# Side chains at the interface: a minibinder against TerB

The target was the tellurite resistance protein TerB from Flavobacteriaceae. Its binding site was a largely helical surface near the C-terminus, where hydrophobic side chains lay among several lysines.

Target sequence: MKPSQNTIISFYENLGKLFYAIAAADNVVEDVEFNVLKETVKNKWTKIDHIDDDFHSDAAYQIETVFDWLNNEGFSDSKTCYNEFIDFKREHPSLFTEETKSLIIQTATKIAASVADLNKSELMLVAKLSIEFKKTD

Starting binder sequence: SEAEERRLLAEFARDANAFVDRLVAEGDPQAQPKLMAHLLRFIEAAGPEDDEFTERAVDIYLEQVRRLRRLTREKAAQ

In silico complex, binder last:
């Protein structure tokens, strides 16, 4: 049926882990990547009705809060954060509808494309994510 | 097979090259995201869960991004 509020919060927190993993794939997070994430959260993630059905909260902002925390603390590496997201996704497949998968890929793509330098590590993670989303069905 | 993968990558390279030409000609402000989407659709359709195949496709994409940026700069300089 509908996921609990705690599950919804965990969903957004784990998206924060994923997007950090992509941005940090080459061990450098650029300010432009965080700014692109914040813009996308404000304009897209706060407006997904089917995830945030009966909940009137700013839970979607947990995406950028977790991203920012991970970037400032420096404790978790990209691979660990990516694997934690994959574990969450595999535990909660019903949260990953085609619409949310599409927005996740769009967000990841915007982050990877926001830096001026060509970044193969980030692109490889986006590609792996795309393959993972194909498998789950 | 390795030969089939090479044929698929060669076709992707040709298609991406033509796609970049069209995007530059149109002056599309979303050119790089569209080229990325083309890469992801290729990887999803091609099917192998092979990191080496994926890496080769990403390398082709990166070559085309460099080309896109160069052609865009050249057009802006005219």
């Amino acid at each position: 049926m509908k996921p609990s509020q705690n599950t919804i919060i965990s969903f957004y927190e784990n998206l924060g882990k994923l997007f950090y993993a992509i941005a940090a794939a080459d061990n450098v997070v650029e300010d432009v990547e965080f700014n692109v994430l914040k813009e996308t959260v404000k304009n897209k993630w706060t407006k997904i009705d089917h995830i945030d059905d009966d909940f009137h909260s700013d839970a979607a902002y947990q995406i950028e809060t977790v991203f920012d925390w991970l970037n400032n603390e420096g404790f978790s590496d990209s691979k660990t954060c990516y694997n934690e997201f994959i574990d969450f996704k595999r535990e909660h497949p019903s949260l990953f509808t085609e619409e949310t998968k599409s927005l996740i890929i769009q967000t990841a793509t915007k982050i990877a494309a926001s830096v001026a330098d060509l970044n193969k590590s980030e692109l490889m993670l986006v590609a792996k994510l795309s393959i993972e989303f194909k498998k789950t069905d | 097979s390795e030969a089939e993968e090479r044929r698929l990558l060669a076709e992707f390279a040709r298609d991406a090259n033509a796609f970049v030409d069209r995007l530059v000609a149109e002056g599309d402000p979303q050119a790089q995201p569209k080229l990325m989407a083309h890469l992801l659709r290729f990887i999803e359709a091609a099917g192998p869960e092979d990191d080496e195949f994926t890496e080769r496709a990403v390398d082709i994409y990166l070559e085309q991004v460099r080309r896109l940026r160069r052609l865009t700069r050249e057009k802006a300089a005219q």

The binder had 78 residues and met the site mainly through helices 2 and 3. Below, every residue numbered above 100 belongs to the target, and all others to the binder. All structures and judgments of binding came from computation rather than experiment. Each design was made from the best one so far, called the working design, and compared with it.

## 1. Leu40 to Trp

Leu40, in binder helix 2, rested against target Val126 and Ala127. Changing it to Trp left predicted binding about level. The indole kept both contacts, reached Leu123 and formed a hydrogen bond to Thr109, while binder Glu49 lost its salt bridge to Lys135. There appeared to be room for a larger hydrophobic group, but no net benefit, and Leu40 stayed.

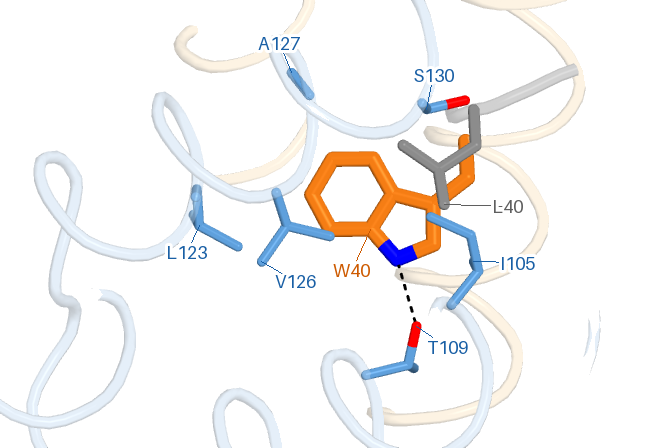
Leu40 to Trp, with the old side chain gray, the new one orange, and target residues including Thr109, Val126 and Ala127 blue. Dashes in these pictures mark polar contacts in a single prediction; the text counts only contacts that most of the models share.

## 2. Leu40 to His and Arg69 to Tyr

His replaced Leu40 beside Val126 and Ala127, and Tyr replaced Arg69, which hydrogen-bonded from helix 3 to the backbone of target Ala116. The model suggested that the pair severely hindered recognition. No reliable bound arrangement emerged, so contacts could not explain the result. A polar ring may have suited the hydrophobic patch poorly, but neither change was tested alone.

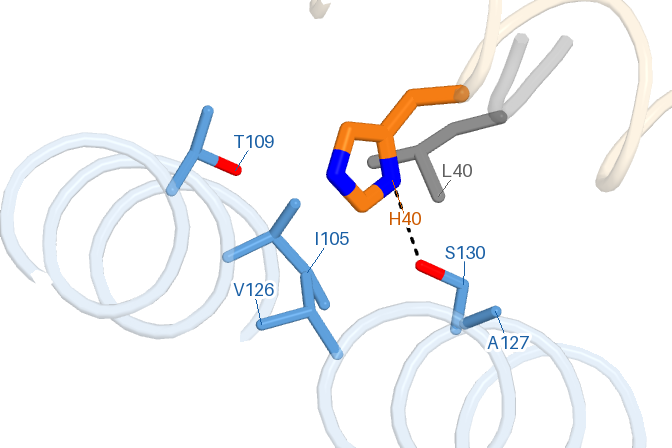
Leu40 to His near target Thr109, Val126 and Ala127.

## 3. Glu44 to Ala

Glu44, in helix 2, formed a hydrogen bond to target Ser130. With Ala in its place, the computed verdict was that binding held steady. The methyl group only grazed Lys134, suggesting that the original hydrogen bond contributed little overall. The working design kept Glu44.

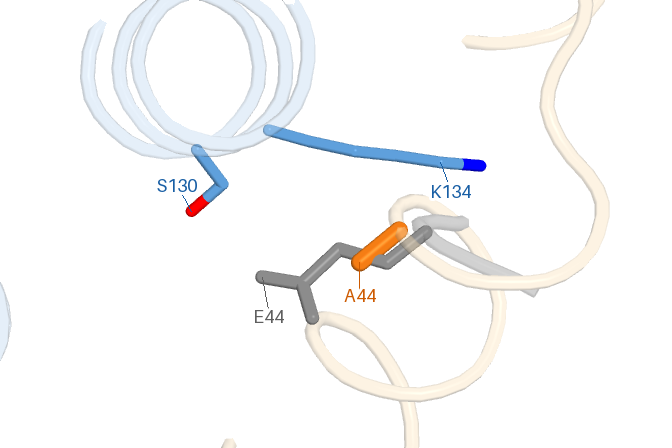
Glu44 to Ala beside target Ser130 and Lys134.

## 4. Glu55 to His and Val65 to Ala

In helix 3, Glu55 lay against target Lys120 and Met124, forming a salt bridge with the lysine, and Val65 touched Leu118. Predicted binding by the His55 and Ala65 variant resembled that of the working design. His kept the packing without the salt bridge, Ala scarcely reached Leu118, and Glu49 lost its pairing with Lys135. These interactions seemed dispensable here, but neither change was adopted.

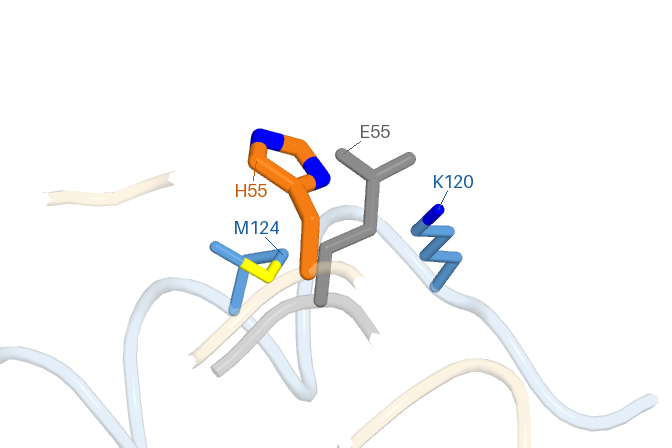
Glu55 to His beside target Lys120 and Met124.

## 5. Leu40 to Asn

Leu40, the partner of Val126 and Ala127, was changed to the similarly sized but polar Asn. Predicted binding moved sharply downward. Asn formed a hydrogen bond to Thr109 but gave up the hydrophobic packing, and Glu44 lost its bond to Ser130. Trp had also bonded to Thr109 while preserving that packing, so nonpolar contact was probably what this position needed.

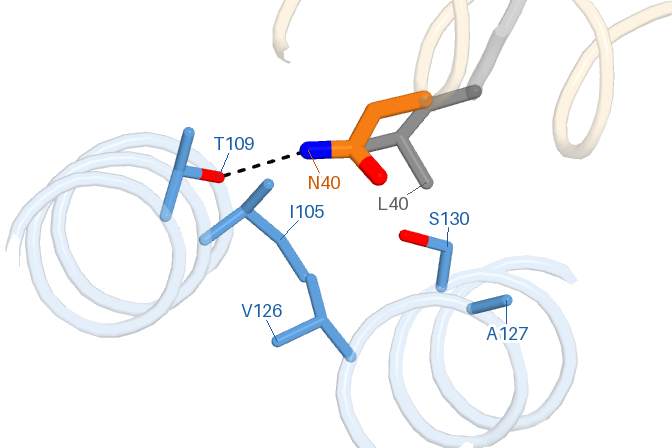
Leu40 to Asn among target Thr109, Val126, Ala127 and Ser130.

## 6. Thr54 to Trp

Thr54, in helix 3, sat against target Met124. According to the model, Trp here greatly impaired recognition. The ring touched both Met124 and Ile131, and binder Ile43 gained contact with Ala127, so the contacts alone did not explain the loss. The bulky indole may have crowded a closely fitted region.

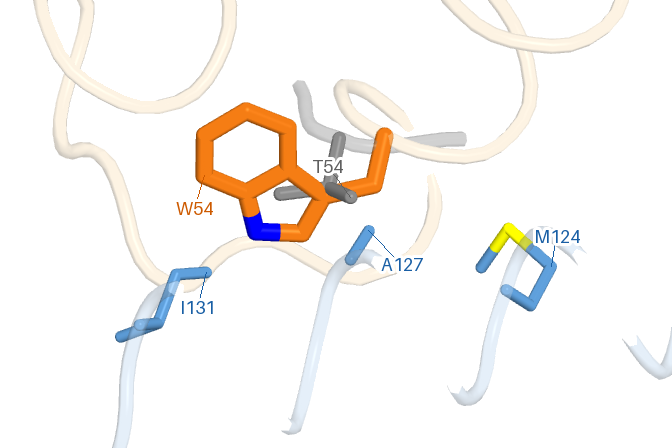
Thr54 to Trp near target Met124, Ala127 and Ile131.

## 7. Ile43 to Val

Ile43, which leaned from helix 2 onto target Ile131, was shortened by one carbon to Val. The computed verdict was improved binding. Val still touched Ile131, and no new contact accounted for the gain. Perhaps the smaller branched side chain let the helices settle together more comfortably. Val43 entered the working design.

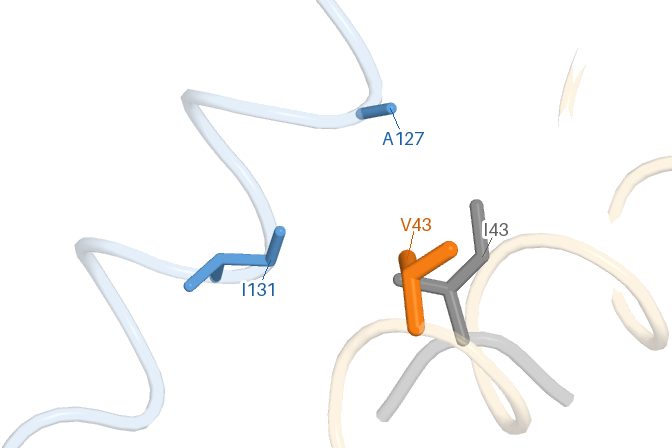
Ile43 to Val beside target Ala127 and Ile131.

## 8. Glu44 to Arg and Val58 to Arg

Glu44 now touched Lys134 as well as bonding to Ser130, while Val58, in helix 3, nestled against target Leu123 and Met124. Predicted binding by the double Arg variant trailed far behind that of the working design.

The binder shifted on the target. Arg44 kept a bond to Ser130 but brought positive charge close to Lys134, and Arg58 lay against Leu118 and Lys120 instead of the valine's partners. Val43 left Ile131, Glu55 left Met124, and Asp59 lost its salt bridge to Lys120. Charge repulsion and disrupted packing were both plausible causes, though the two changes could not be separated.

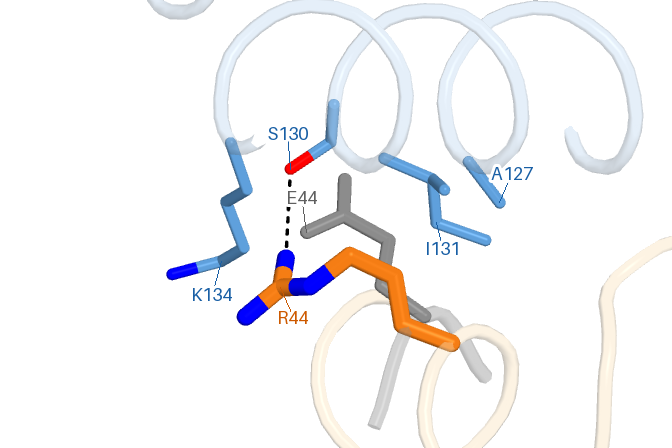
Glu44 to Arg near target Ser130, Ile131 and Lys134, with the old binder superimposed on the new pose.

## 9. Val43 to Trp

Val43, in contact with Ile131, was enlarged to Trp. The predicted direction for binding was steeply downward. Trp lay on Ala127 instead, Leu40 lost that alanine, and Glu44 traded its Ser130 contacts for a backbone hydrogen bond with Lys134. The order of Val, then Ile, then Trp suggested that space here was limited.

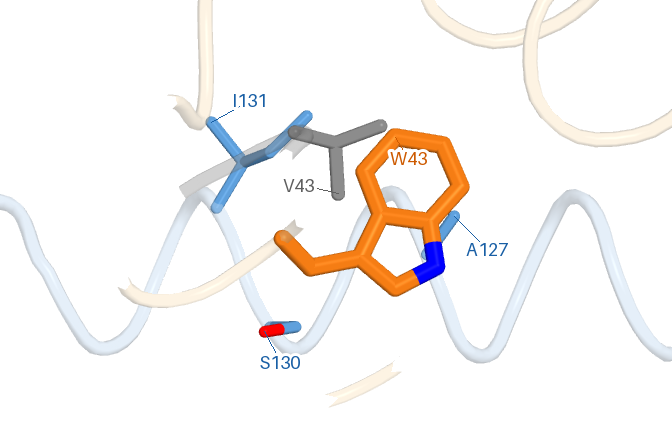
Val43 to Trp near target Ala127, Ser130 and Ile131.

## 10. Glu44 to Gln and Tyr61 to Phe

Glu44, beside Ser130 and Lys134, became neutral Gln, and Tyr61, which met Leu123 from helix 3, became Phe. The model suggested that together they enhanced recognition. Gln hydrogen-bonded to both the side chain and backbone of Ser130 and still touched Lys134, while Phe reached Leu118 as well as Leu123. An amide can donate hydrogen bonds that a carboxylate cannot, and a ring without a hydroxyl suits leucine neighbors, so either change might have helped. Both were carried forward.

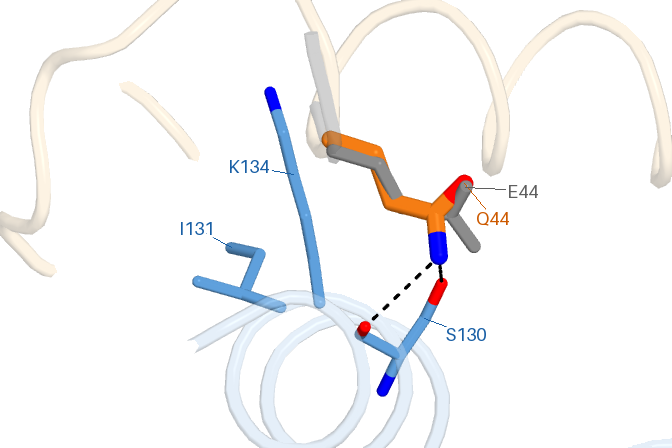
Glu44 to Gln beside target Ser130, Ile131 and Lys134.

## 11. Val58 to Tyr

Val58, seated on Leu123 and Met124, was changed to Tyr. Binding was computed to be much worse, and the binder could not be placed on the target with confidence. With no contacts to inspect, one could only infer that the phenol ring was too large or too polar for this spot.

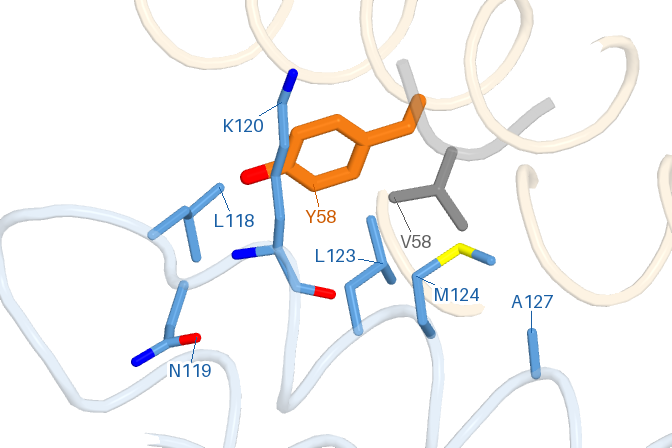
Val58 to Tyr near target Lys120, Leu123 and Met124.

## 12. Val58 to Phe

Phe next replaced the same valine against Leu123 and Met124, offering a ring without the hydroxyl. Its predicted binding fell far short of the working design's. Phe kept both partners and added Lys120, but Phe61 lost Leu123, Leu62 lost Lys120 and Glu49 lost its salt bridge. The ring apparently made room at its neighbors' expense. Excess size was the simplest explanation covering Phe, Tyr and Arg.

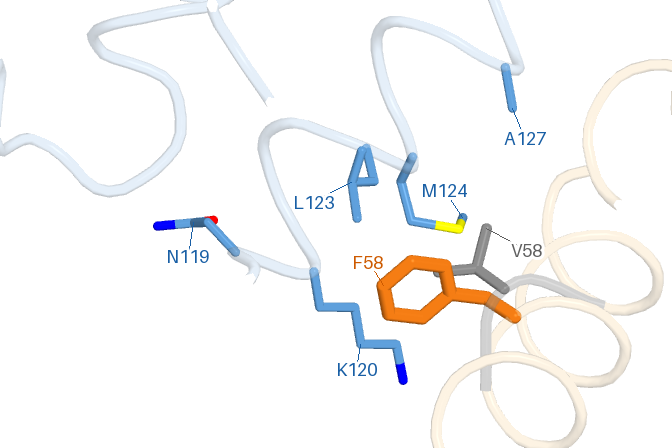
Val58 to Phe among target Lys120, Leu123, Met124 and Ala127.

## 13. Gly47 to Gln

Gly47, in the loop after helix 2, had no lasting contact with the target. Changing it to Gln moved predicted binding upward. Gln hydrogen-bonded to the backbone of Ile131 and lay against Lys134. Elsewhere, Pro48 met Ile131, Asp51 met Lys128 and the Leu40 backbone bonded to Ser130, although Glu49 lost its salt bridge to Lys135. The new side chain probably anchored the loop at the end of the target helix, and Gln47 was kept.

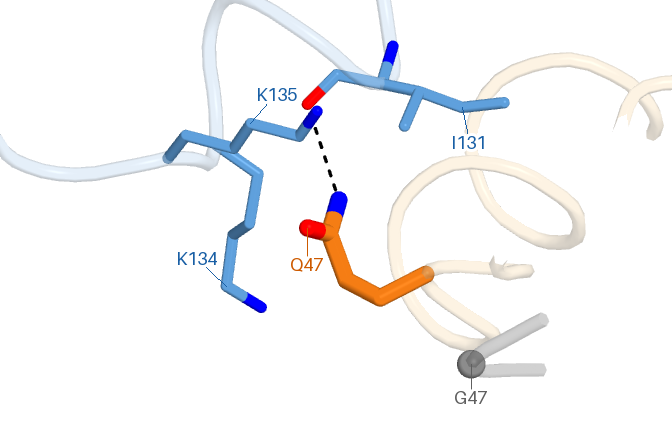
Gly47 to Gln beside target Ile131, Lys134 and Lys135.

## 14. Leu62 to Trp

Leu62, in helix 3, fitted among target Leu118, Lys120 and Leu123. The model indicated that Trp hindered recognition. The ring retained both leucines but lost Lys120, and the bond between the Leu40 backbone and Ser130 disappeared. A broad, rigid indole probably matched this surface less well than leucine did.

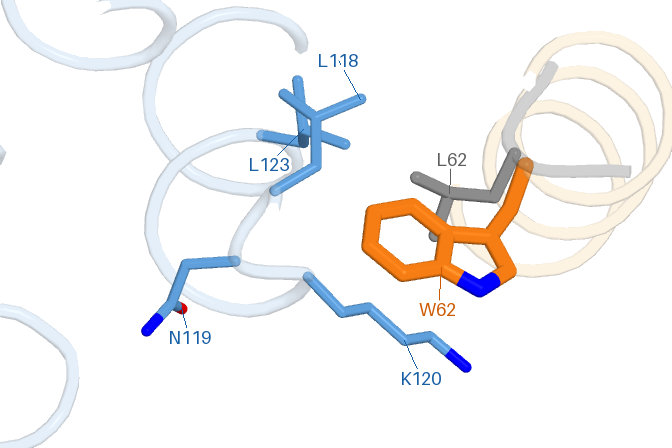
Leu62 to Trp among target Leu118, Lys120 and Leu123.

## 15. Met36 to Phe

Met36, in helix 2, spanned target Thr109 and Leu123. With Phe there, the computed verdict on binding was little changed. The ring kept those contacts and added Ala112 and Val126, while Asp51 reached Met124. The position seemed to accept extra hydrophobic bulk without rewarding it, and Met36 remained.

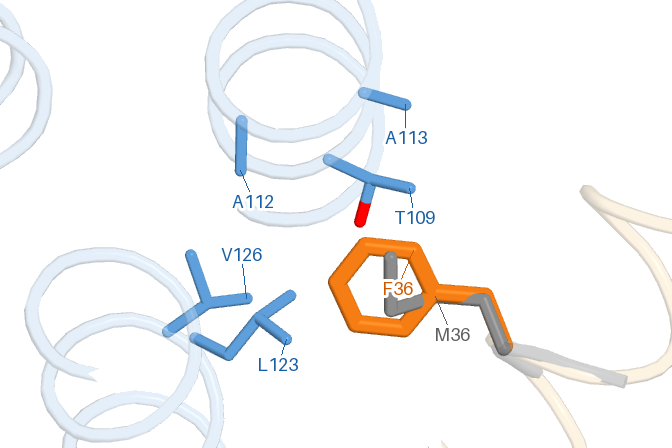
Met36 to Phe near target Thr109, Ala112, Leu123 and Val126.

## 16. Asp51 to Glu

Asp51, early in helix 3, touched target Lys128 and formed a salt bridge with it. Modelled binding by the Glu variant roughly matched that of the working design. Glu preserved both interactions, presumably because the flexible lysine could accommodate an acid one carbon longer. Asp51 was retained.

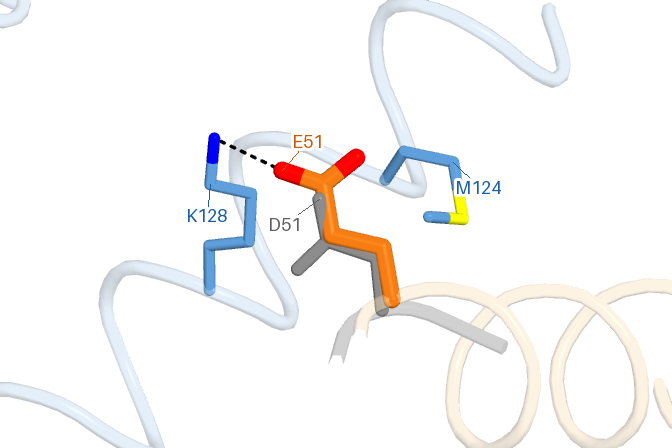
Asp51 to Glu beside target Met124 and Lys128.

## 17. Asp59 to Pro

Asp59, within helix 3, formed a salt bridge with target Lys120. Changing it to Pro sent predicted binding far downward. Pro only brushed the lysine, Glu55 stopped packing against it, and the hydrogen bonds from Leu40 to Ser130 and Gln47 to Ile131 were lost. Proline lacks the backbone NH that helices rely on, so distortion probably compounded the loss of charge.

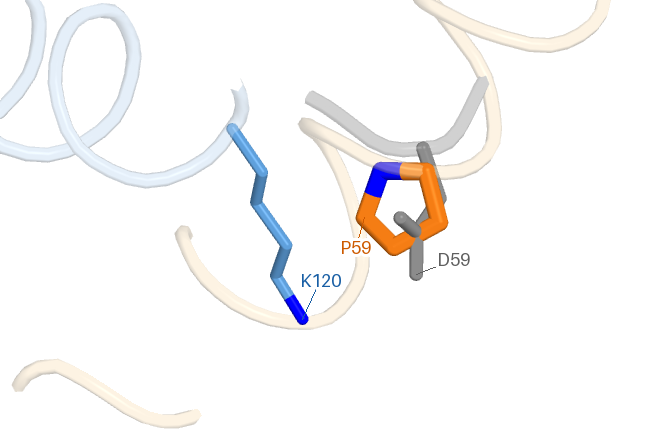
Asp59 to Pro beside target Lys120.

## 18. Met36 to Trp

Met36, against Thr109 and Leu123, was changed to Trp. The model suggested little effect on recognition. Trp kept both partners, hydrogen-bonded to Thr109 and reached Val126, and Gln44 gained a bond to Ser130. However, Leu40 lost Val126 and its backbone bond to Ser130, and Val43 lost contact with Ala127. Gains and losses seemingly cancelled, and Met36 again stayed.

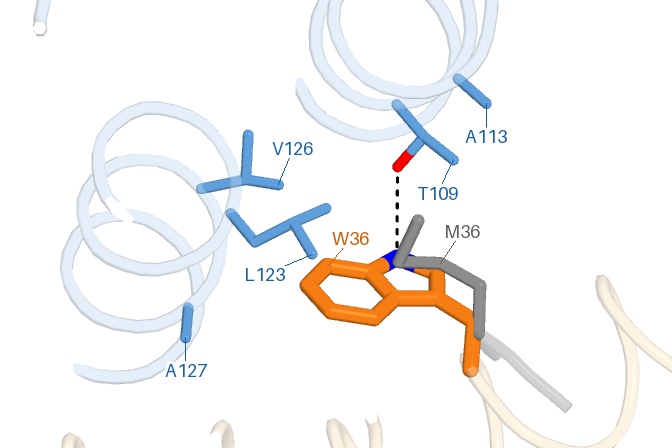
Met36 to Trp near target Thr109, Leu123 and Val126.

## 19. Met36 to Arg and Arg69 to Leu

Arg replaced Met36 at Thr109 and Leu123, and Leu replaced Arg69, which by now only skimmed Ala116 and Leu118. The computed verdict was worsened binding. Arg36 kept Thr109 but not Leu123, which binder Leu39 now touched. Leu69 made no consistent contact, and Leu40 lost its backbone bond to Ser130. Placing a charge at a hydrophobic position was a plausible cause, though neither change was isolated.

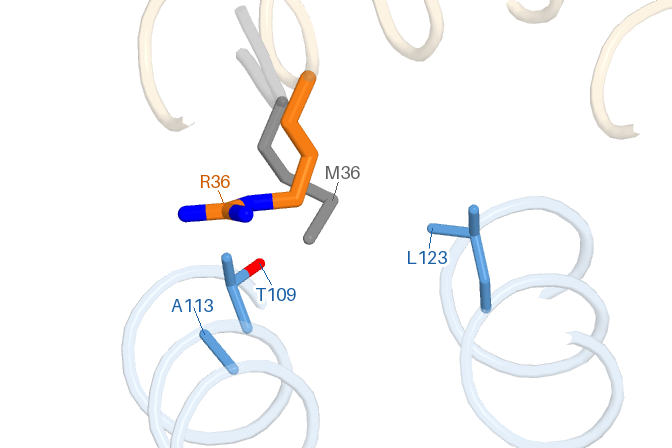
Met36 to Arg near target Thr109, Ala113 and Leu123.

## The final design

The best design overall was design 13, which carried Ile43 to Val, Glu44 to Gln, Gly47 to Gln and Tyr61 to Phe. Its predicted binding was far better than that of the start, and its interface was modelled with confidence.

Final binder sequence: SEAEERRLLAEFARDANAFVDRLVAEGDPQAQPKLMAHLLRFVQAAQPEDDEFTERAVDIFLEQVRRLRRLTREKAAQ

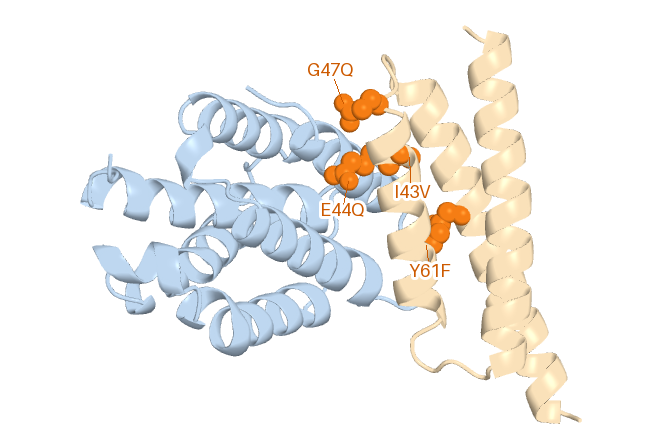
The whole final complex, with the target pale blue, the binder pale orange and the side chains that differ from the start as orange spheres.

## What TerB wanted from a binder

The predictions favored a hydrophobic center of modestly sized side chains: binder Leu40 on target Val126 and Ala127, Val43 on Ala127 and Ile131, Val58 on Leu123 and Met124, and Leu62 alongside Phe61 on Leu118 and Leu123. Larger hydrophobic rings were tolerated at positions 36 and 40, without clear gain.

Around that center, the favored design placed the neutral amides Gln44 and Gln47 against the target backbone at Ser130 and Ile131. Acids faced the lysines, with Asp or Glu at position 51 meeting Lys128, and Glu55 and Asp59 meeting Lys120, although the Glu55 salt bridge appeared dispensable.

The predictions argued against large aromatic residues at positions 43, 54, 58 and 62, a small polar residue at 40, and proline at 59 within helix 3. Designs that added arginine facing this lysine-rich site also fared poorly, though that evidence came only from paired changes.